Scientist: A tyrosine juts from a helix in the site we want to bind on this archaeal PIN domain-containing protein.

The target is: MEEILYDTNILIDLLKQNTENIKGYTTALNIVEYPKILKIKQLNIIYPTPRDYKTAITISKNLYKKGKPVPAIDIITAAIAINRKLTLLTKNIHFKYIKEVEEKLQLKLIKHSFSIKPS

The starting 64-residue minibinder is: QLSFFDFLMNPDAIQAFLDAAAEVFANGGDEEDFDASQFYDVNSPEEPTPEQKEEFERRVLEAQ

The two are predicted to dock like this:
């Protein structure tokens, strides 16, 4: 089973579709941003650690060298995904810039809202 | 001084943390020159207790 770290924008779409049987991970920071994520009881909540912030500092340094500012919340999210070898699922283009300086980031970047496929 | 757990609950503090690190790099420093103790008690527990996790969930649900 692929180990998915869900970003907030993906979870918002899934909640709108009443998709509450979602397995994988999210971060406590995403829940602070959008508390309704707690309705998805199957998600494992990752609490960031100082090690995640240490990784985030390194990512921030590399982004600074490239002149590509990215919000701190996105940098921390990427650090968590890297440290735990999770695949980050998101619509946020800022993670493309992070991937350019951190090849270890496993990224699935979605350009549009989820749709339910007919079976 | 904030514990690490309380620091996590404040998105603005997280941005200030990485902005401060970027300033160290802009001045020619590296990771070793950054002092995290300006932002949280580095001696605080790194992992939330079960009680802190329950409080976290209660607080964010009550804010809904």
């Amino acid at each position: 089973m692929e180990e998915i770290l869900y970003d907030t924008n993906i979870l918002i779409d899934l909640l709108k579709q009443n998709t509450e049987n979602i397995k994988g991970y999210t971060t406590a920071l995403n829940i602070v941003e959008y508390p309704k994520i707690l309705k998805i009881k199957q998600l494992n909540i990752i609490y960031p650690t100082p090690r995640d912030y240490k990784t985030a500092i390194t990512i921030s340094k590399n982004l600074y060298k490239k002149g590509k500012p990215v919000p701190a919340i996105d940098i921390i999210t990427a650090a968590i995904a890297i440290n735990r070898k999770l695949t980050l699922l998101t619509k946020n283009i800022h993670f493309k810039y992070i991937k350019e300086v951190e090849e270890k980031l496993q990224l699935k970047l979605i350009k549009h809202s989820f749709s339910i496929k007919p079976s | 001084q904030l514990s690490f757990f309380d620091f996590l609950m404040n998105p603005d503090a997280i941005q200030a943390f990485l902005d401060a690190a970027a300033e160290v790099f802009a001045n020619g420093g590296d990771e070793e020159d950054f002092d995290a103790s300006q932002f949280y008690d580095v001696n605080s527990p790194e992992e939330p207790t079960p009680e802190q996790k329950e409080e976290f969930e209660r607080r964010v649900l009550e804010a809904q």

Colleague: That is target Tyr53, which meets binder Phe4, Phe7, Leu8, Ile14 and Phe17. All structures here are models, and the effects on binding are computed from them, not measured. Each step mutates the best binder so far, the incumbent, and is compared with it.

Scientist: Is binding gained or reduced with Leu8Tyr?

Colleague: Neither; predicted binding is about the same. In helix 1, the tyrosine keeps target Pro48 but trades Tyr53 for Leu29 and Tyr47, apparently an even exchange.

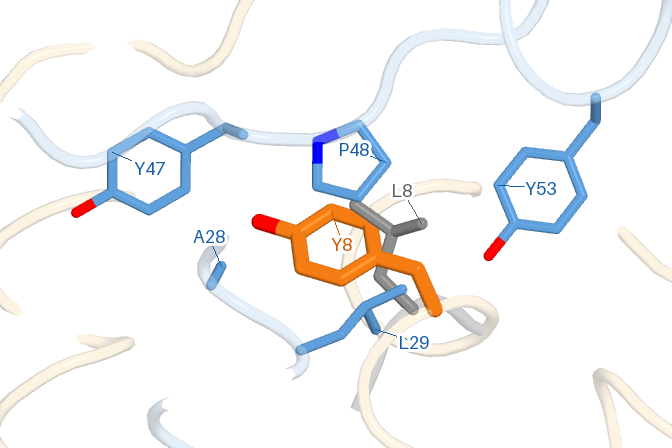
Leu8Tyr, with the old side chain gray, the new one orange, and target residues including Tyr47, Pro48 and Tyr53 blue. In every panel, a dashed line is a polar contact in that particular model; a bond that most other predictions lack is treated as absent in the text.

Scientist: Can you help me understand how Phe25Leu affects recognition?

Colleague: Predicted recognition suffers. The helix 2 phenylalanine spans target Ile57 and Lys61, whereas leucine reaches only Lys61, which may leave hydrophobic Ile57 less covered.

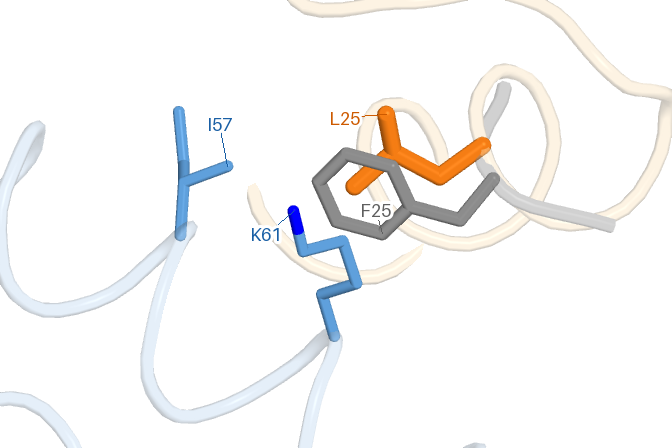
Phe25Leu beside target Ile57 and Lys61.

Scientist: How would Phe4Tyr + Phe25Trp + Phe56Ala change the interaction?

Colleague: It is expected to weaken it. Binder Tyr4 adds hydrogen bonds to the target backbone at Pro48 and Thr49, and Trp25 adds one to target Ser60. But in helix 3, alanine gives up the phenylalanine's packing against target Ala28, Ile31, Val32 and Tyr47. That loss may outweigh the gains, though no mutation is isolated.

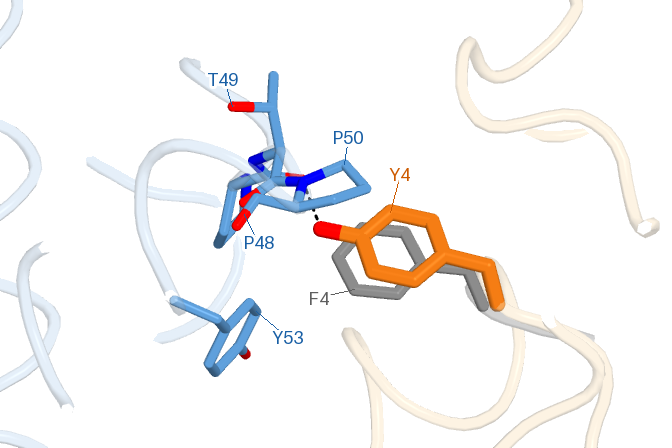
Phe4Tyr beside target Pro48, Thr49, Pro50 and Tyr53.

Scientist: Predict the effect of Glu31Asp + Asp35Ala + Lys53Met on complex formation.

Colleague: It is predicted to be essentially unaffected, although the binder sits differently. Its loop residue 31 switches salt bridges from target Lys61 to Lys36, and its residue 53 moves from target Tyr47 to Ile57 and Ser60. Binder residue 35 makes no lasting contact either way.

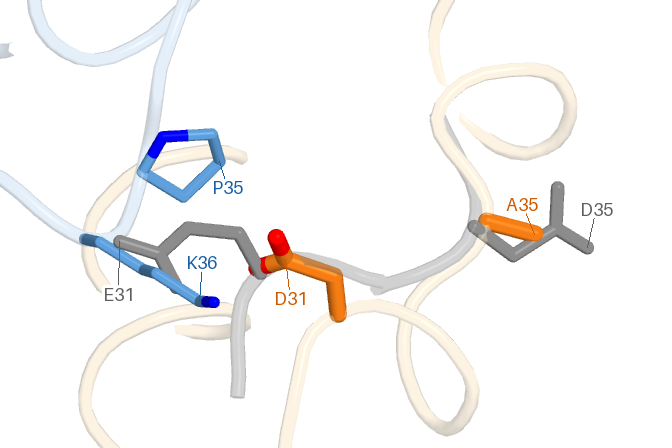
Glu31Asp + Asp35Ala near target Pro35 and Lys36, with the old binder laid onto the new pose.

Scientist: Is binding gained or reduced with Gln64Ser?

Colleague: Neither, by prediction. Both polar side chains rest against target Pro35 at the binder's tail.

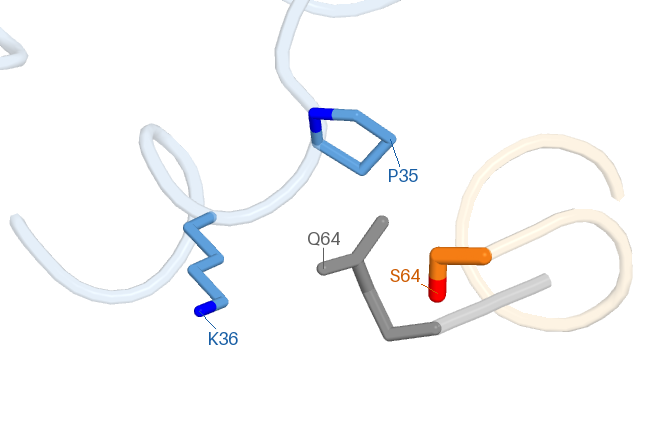
Gln64Ser beside target Pro35 and Lys36.

Scientist: I wonder what Leu61Met does to recognition.

Colleague: Modelled recognition looks essentially the same. Either hydrophobic side chain in helix 3 covers target Leu38.

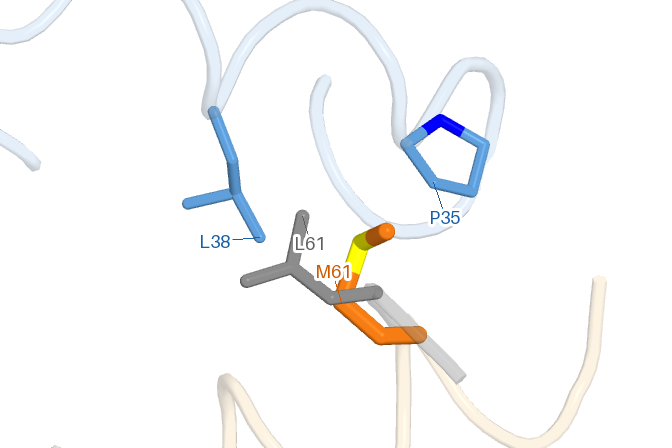
Leu61Met beside target Pro35 and Leu38.

Scientist: How would Leu18Pro + Ala21Leu + Phe25Leu change the interaction?

Colleague: It likely wouldn't, the prediction says. In helix 2, Pro18 keeps target Ala72 but loses Ala56, Ile57 and Ile75, and binder Gln15 loses its hydrogen bond. Binder Leu21 holds target Ile57, while Leu25 meets target Lys61 and Tyr64. Since proline usually disrupts helices and Phe25Leu alone is unfavourable, the contacts don't explain this tolerance.

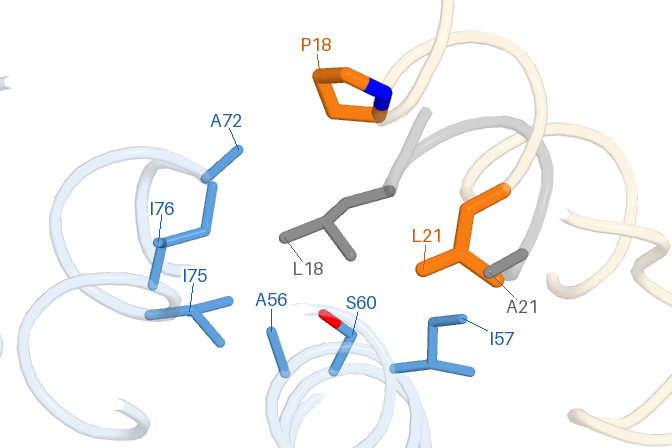
Leu18Pro + Ala21Leu among target Ala56, Ile57, Ala72 and Ile75.

Scientist: Predict what Phe5Tyr does to complex formation.

Colleague: No real change is predicted. The helix 1 phenylalanine only grazes target Tyr47, and tyrosine finds no stable partner. The starting design remains the incumbent.

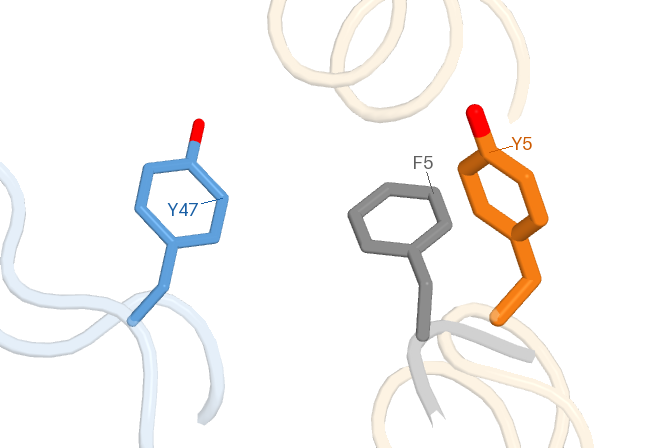
Phe5Tyr near target Tyr47.

Scientist: Is binding gained or reduced with Leu8Met?

Colleague: Gained, by prediction, making this the incumbent. Methionine keeps target Pro48, adds Tyr47, and replaces packing against Tyr53 with a hydrogen bond from its own backbone. Its flexible chain may fit here better than branched leucine or a rigid tyrosine ring.

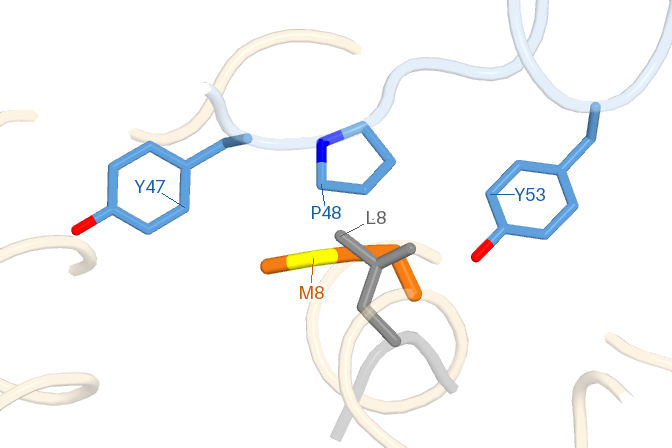
Leu8Met beside target Tyr47, Pro48 and Tyr53.

Scientist: Help me understand the effect of Ile14Asp on recognition.

Colleague: Predicted recognition improves, and the mutation is kept. This helix 2 position leaves target Leu29 and Tyr53 for Ala72. Swapping hydrophobic packing for a charge is usually costly, and these contacts don't account for the gain.

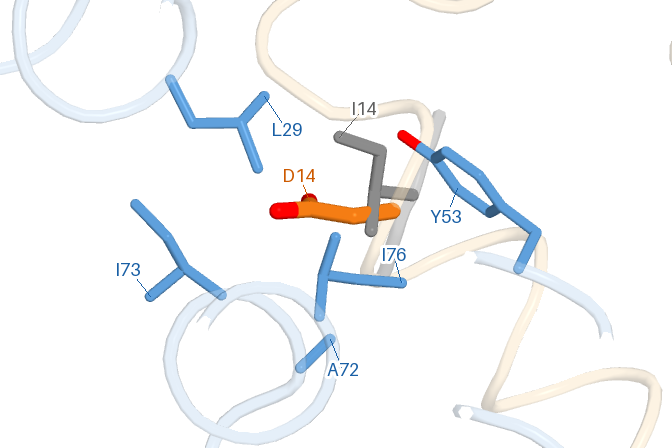
Ile14Asp among target Leu29, Tyr53, Ala72 and Ile76.

Scientist: How would Glu31Pro change the interaction?

Colleague: It isn't expected to, so the incumbent stays. Proline still lies against target Ile57 and Lys61, but forfeits the Thr58 hydrogen bond and Lys61 salt bridge. A new hydrogen bond from the binder's Gly29 backbone to that lysine may compensate.

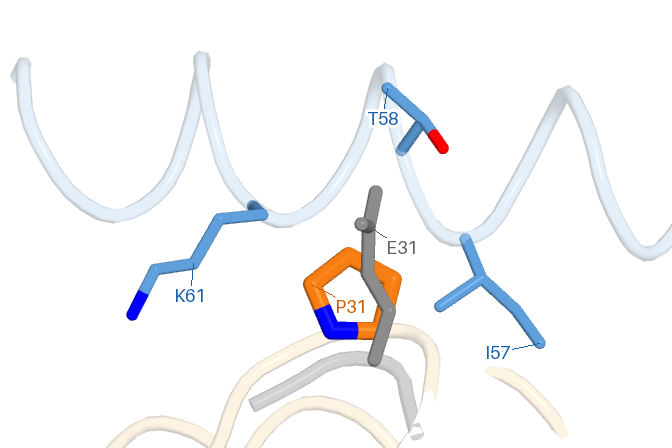
Glu31Pro beside target Ile57, Thr58 and Lys61.

Scientist: Predict the outcome of Asp6Glu + Met9Leu + Glu31Pro.

Colleague: Complex formation is predicted to be favoured, and all three carry forward. In helix 1, residue 6 stays off the interface, while Leu9 brushes target Ala28, Leu29 and Val32, where the incumbent's methionine has no steady hold. Pro31 again gives up the polar bonds. Elsewhere, binder Phe5, Met8 and Pro11 gain packing on target Tyr47, Tyr53 and Val32, respectively. Helix 1 may sit better, but no single mutation can take the credit.

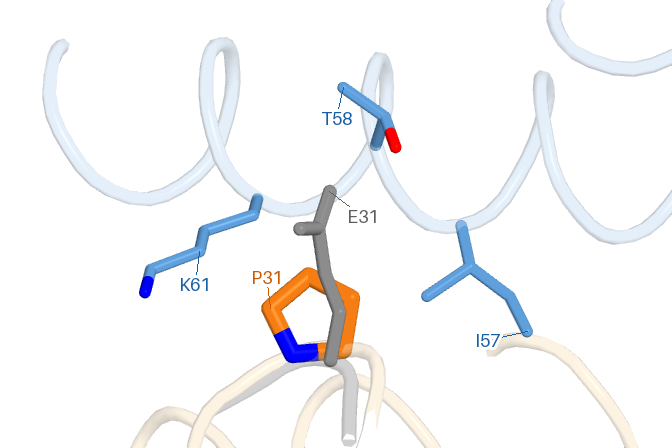
Glu31Pro with target Ile57, Thr58 and Lys61.

Scientist: Is binding gained or reduced with Phe5Trp + Met8Ile + Glu57Tyr?

Colleague: Predicted binding is greatly reduced, and the binder shifts. Its residue 5 moves from target Tyr47 to Ala72, residue 8 abandons target Tyr47, Pro48 and Tyr53, and residue 57 leaves target Leu38. Binder Asp14 also loses a hydrogen bond that it makes to target Tyr53 in the incumbent. The individual effects can't be separated here.

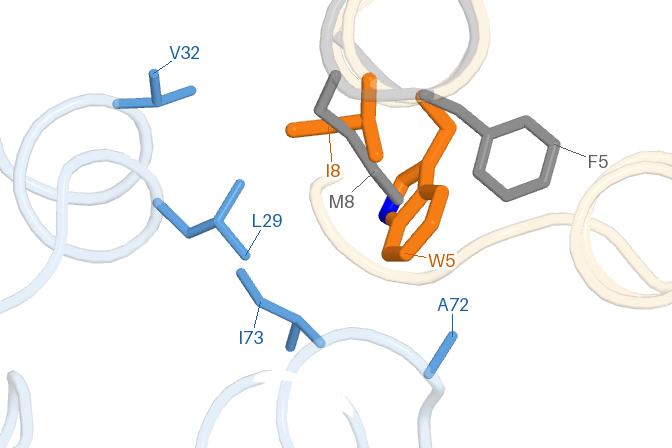
Phe5Trp + Met8Ile near target Leu29, Val32 and Ala72, with the old binder laid onto the new pose.

Scientist: I wonder how Phe34Tyr + Glu46Gln + Glu57Asp affects recognition.

Colleague: Modelled recognition suffers. Binder loop residues 34 and 46 keep their target partners, Ile57 and Pro50. In helix 3, the shorter Asp57 only skims target Leu38, so lost reach is a possible cause, though not an isolated one.

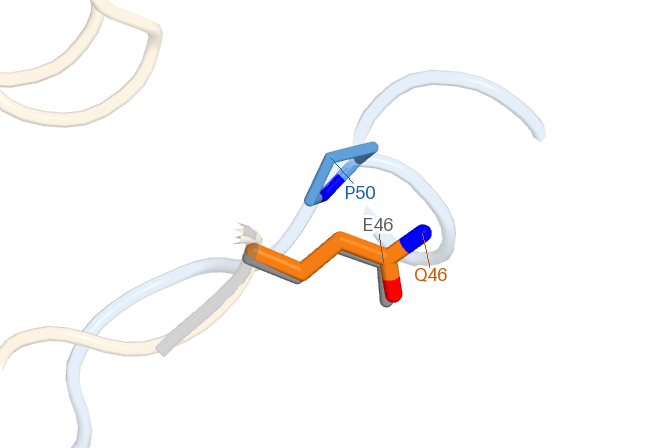
Glu46Gln beside target Pro50.

Scientist: How would Lys53Leu change the interaction?

Colleague: It is predicted to weaken it. Both helix 3 side chains lean on target Tyr47, so the contacts give no clear reason. An unbranched chain may lie along the ring more comfortably.

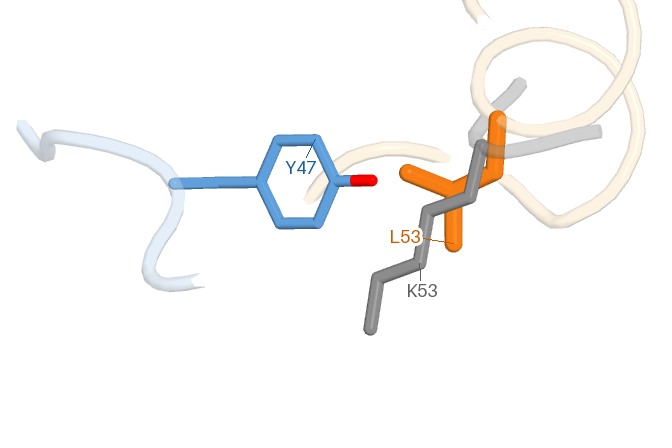
Lys53Leu beside target Tyr47.

Scientist: Predict the outcome of Phe56Arg.

Colleague: Complex formation is predicted to be strongly disfavoured. The variant cannot be placed reliably, so its contacts are unknown. Phenylalanine covers target Ala28, Ile31, Val32 and Tyr47, a largely nonpolar patch where burying a charge is probably costly.

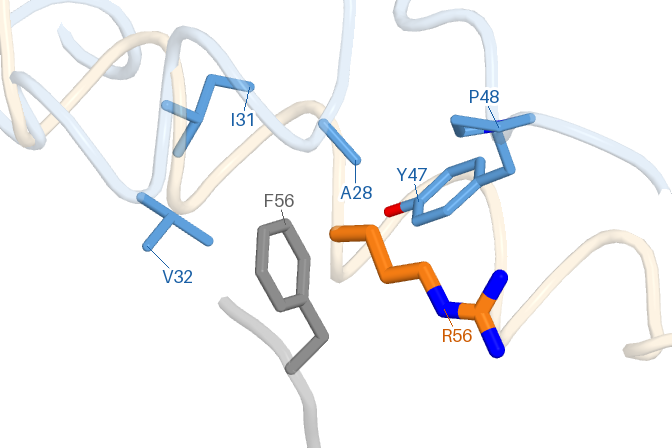
Phe56Arg laid onto the earlier design's pose, near target Ala28, Ile31, Val32 and Tyr47.

Scientist: Is binding gained or reduced with Asp14Tyr + Phe17Ile + Glu46Phe?

Colleague: Sharply reduced, by prediction. Binder Tyr14 touches target Leu29, Tyr53 and Ile76 but lacks aspartate's hydrogen bond. Binder Ile17 loses target Ile57 and scarcely reaches Tyr53, while Phe46 keeps target Pro50. A looser hold on Tyr53 may be responsible, but the three come together.

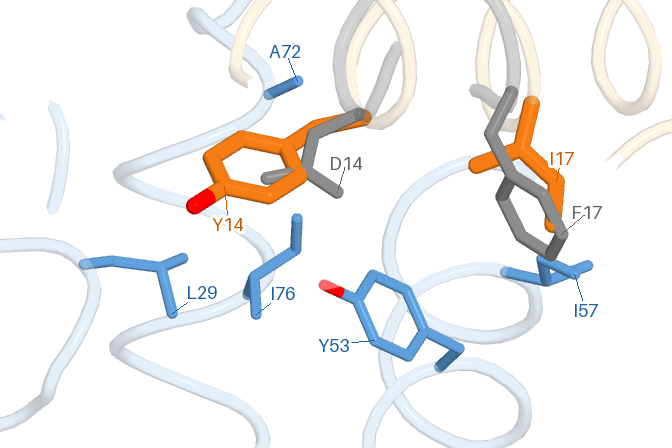
Asp14Tyr + Phe17Ile among target Leu29, Tyr53, Ile57 and Ile76.

Scientist: What does Glu57Tyr alone do to recognition?

Colleague: Predicted recognition suffers badly. The side chain moves from target Leu38 to Ile45, while binder Pro11 loses target Val32, Leu18 loses target Ile76, and Asp14 loses its hydrogen bond. The bulky ring may unsettle the wider interface, which could also contribute to the earlier loss with Phe5Trp + Met8Ile + Glu57Tyr.

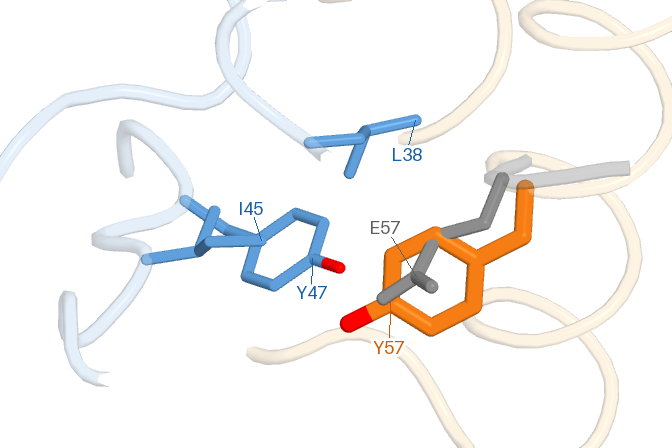
Glu57Tyr beside target Leu38, Ile45 and Tyr47.

Scientist: Which design is best overall?

Colleague: The one carrying Asp6Glu + Leu8Met + Met9Leu + Ile14Asp + Glu31Pro. Its predicted binding is far better than the starting design's, and its interface is modelled with confidence.

Its sequence is: QLSFFEFMLNPDADQAFLDAAAEVFANGGDPEDFDASQFYDVNSPEEPTPEQKEEFERRVLEAQ

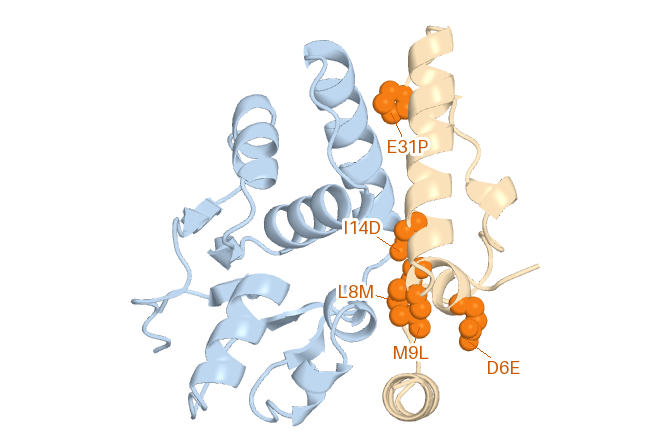
The final complex, with the target pale blue, the binder pale orange and the mutated side chains as orange spheres.

Scientist: So what does this target want from a binder?

Colleague: The predictions favour broad hydrophobic cover with a few polar anchors. Binder Phe4, Phe7 and Phe17 surround target Tyr53, joined by a flexible methionine at 8 and a hydrogen-bonding aspartate at 14. Binder Leu18 and Phe25 cover the area around target Ile57, though one combination replaces both without evident cost, and binder position 31 can do without its salt bridge.

In helix 3, they favour phenylalanine at 56 against target Ile31 and Val32, lysine at 53 along target Tyr47, and glutamate at 57 against target Leu38. They argue against arginine at 56, tyrosine at 57, and leucine at 53 or, on its own, at 25. Shrinking binder residues 17, 56 or 57 also looks risky, though that evidence comes only from combined mutations.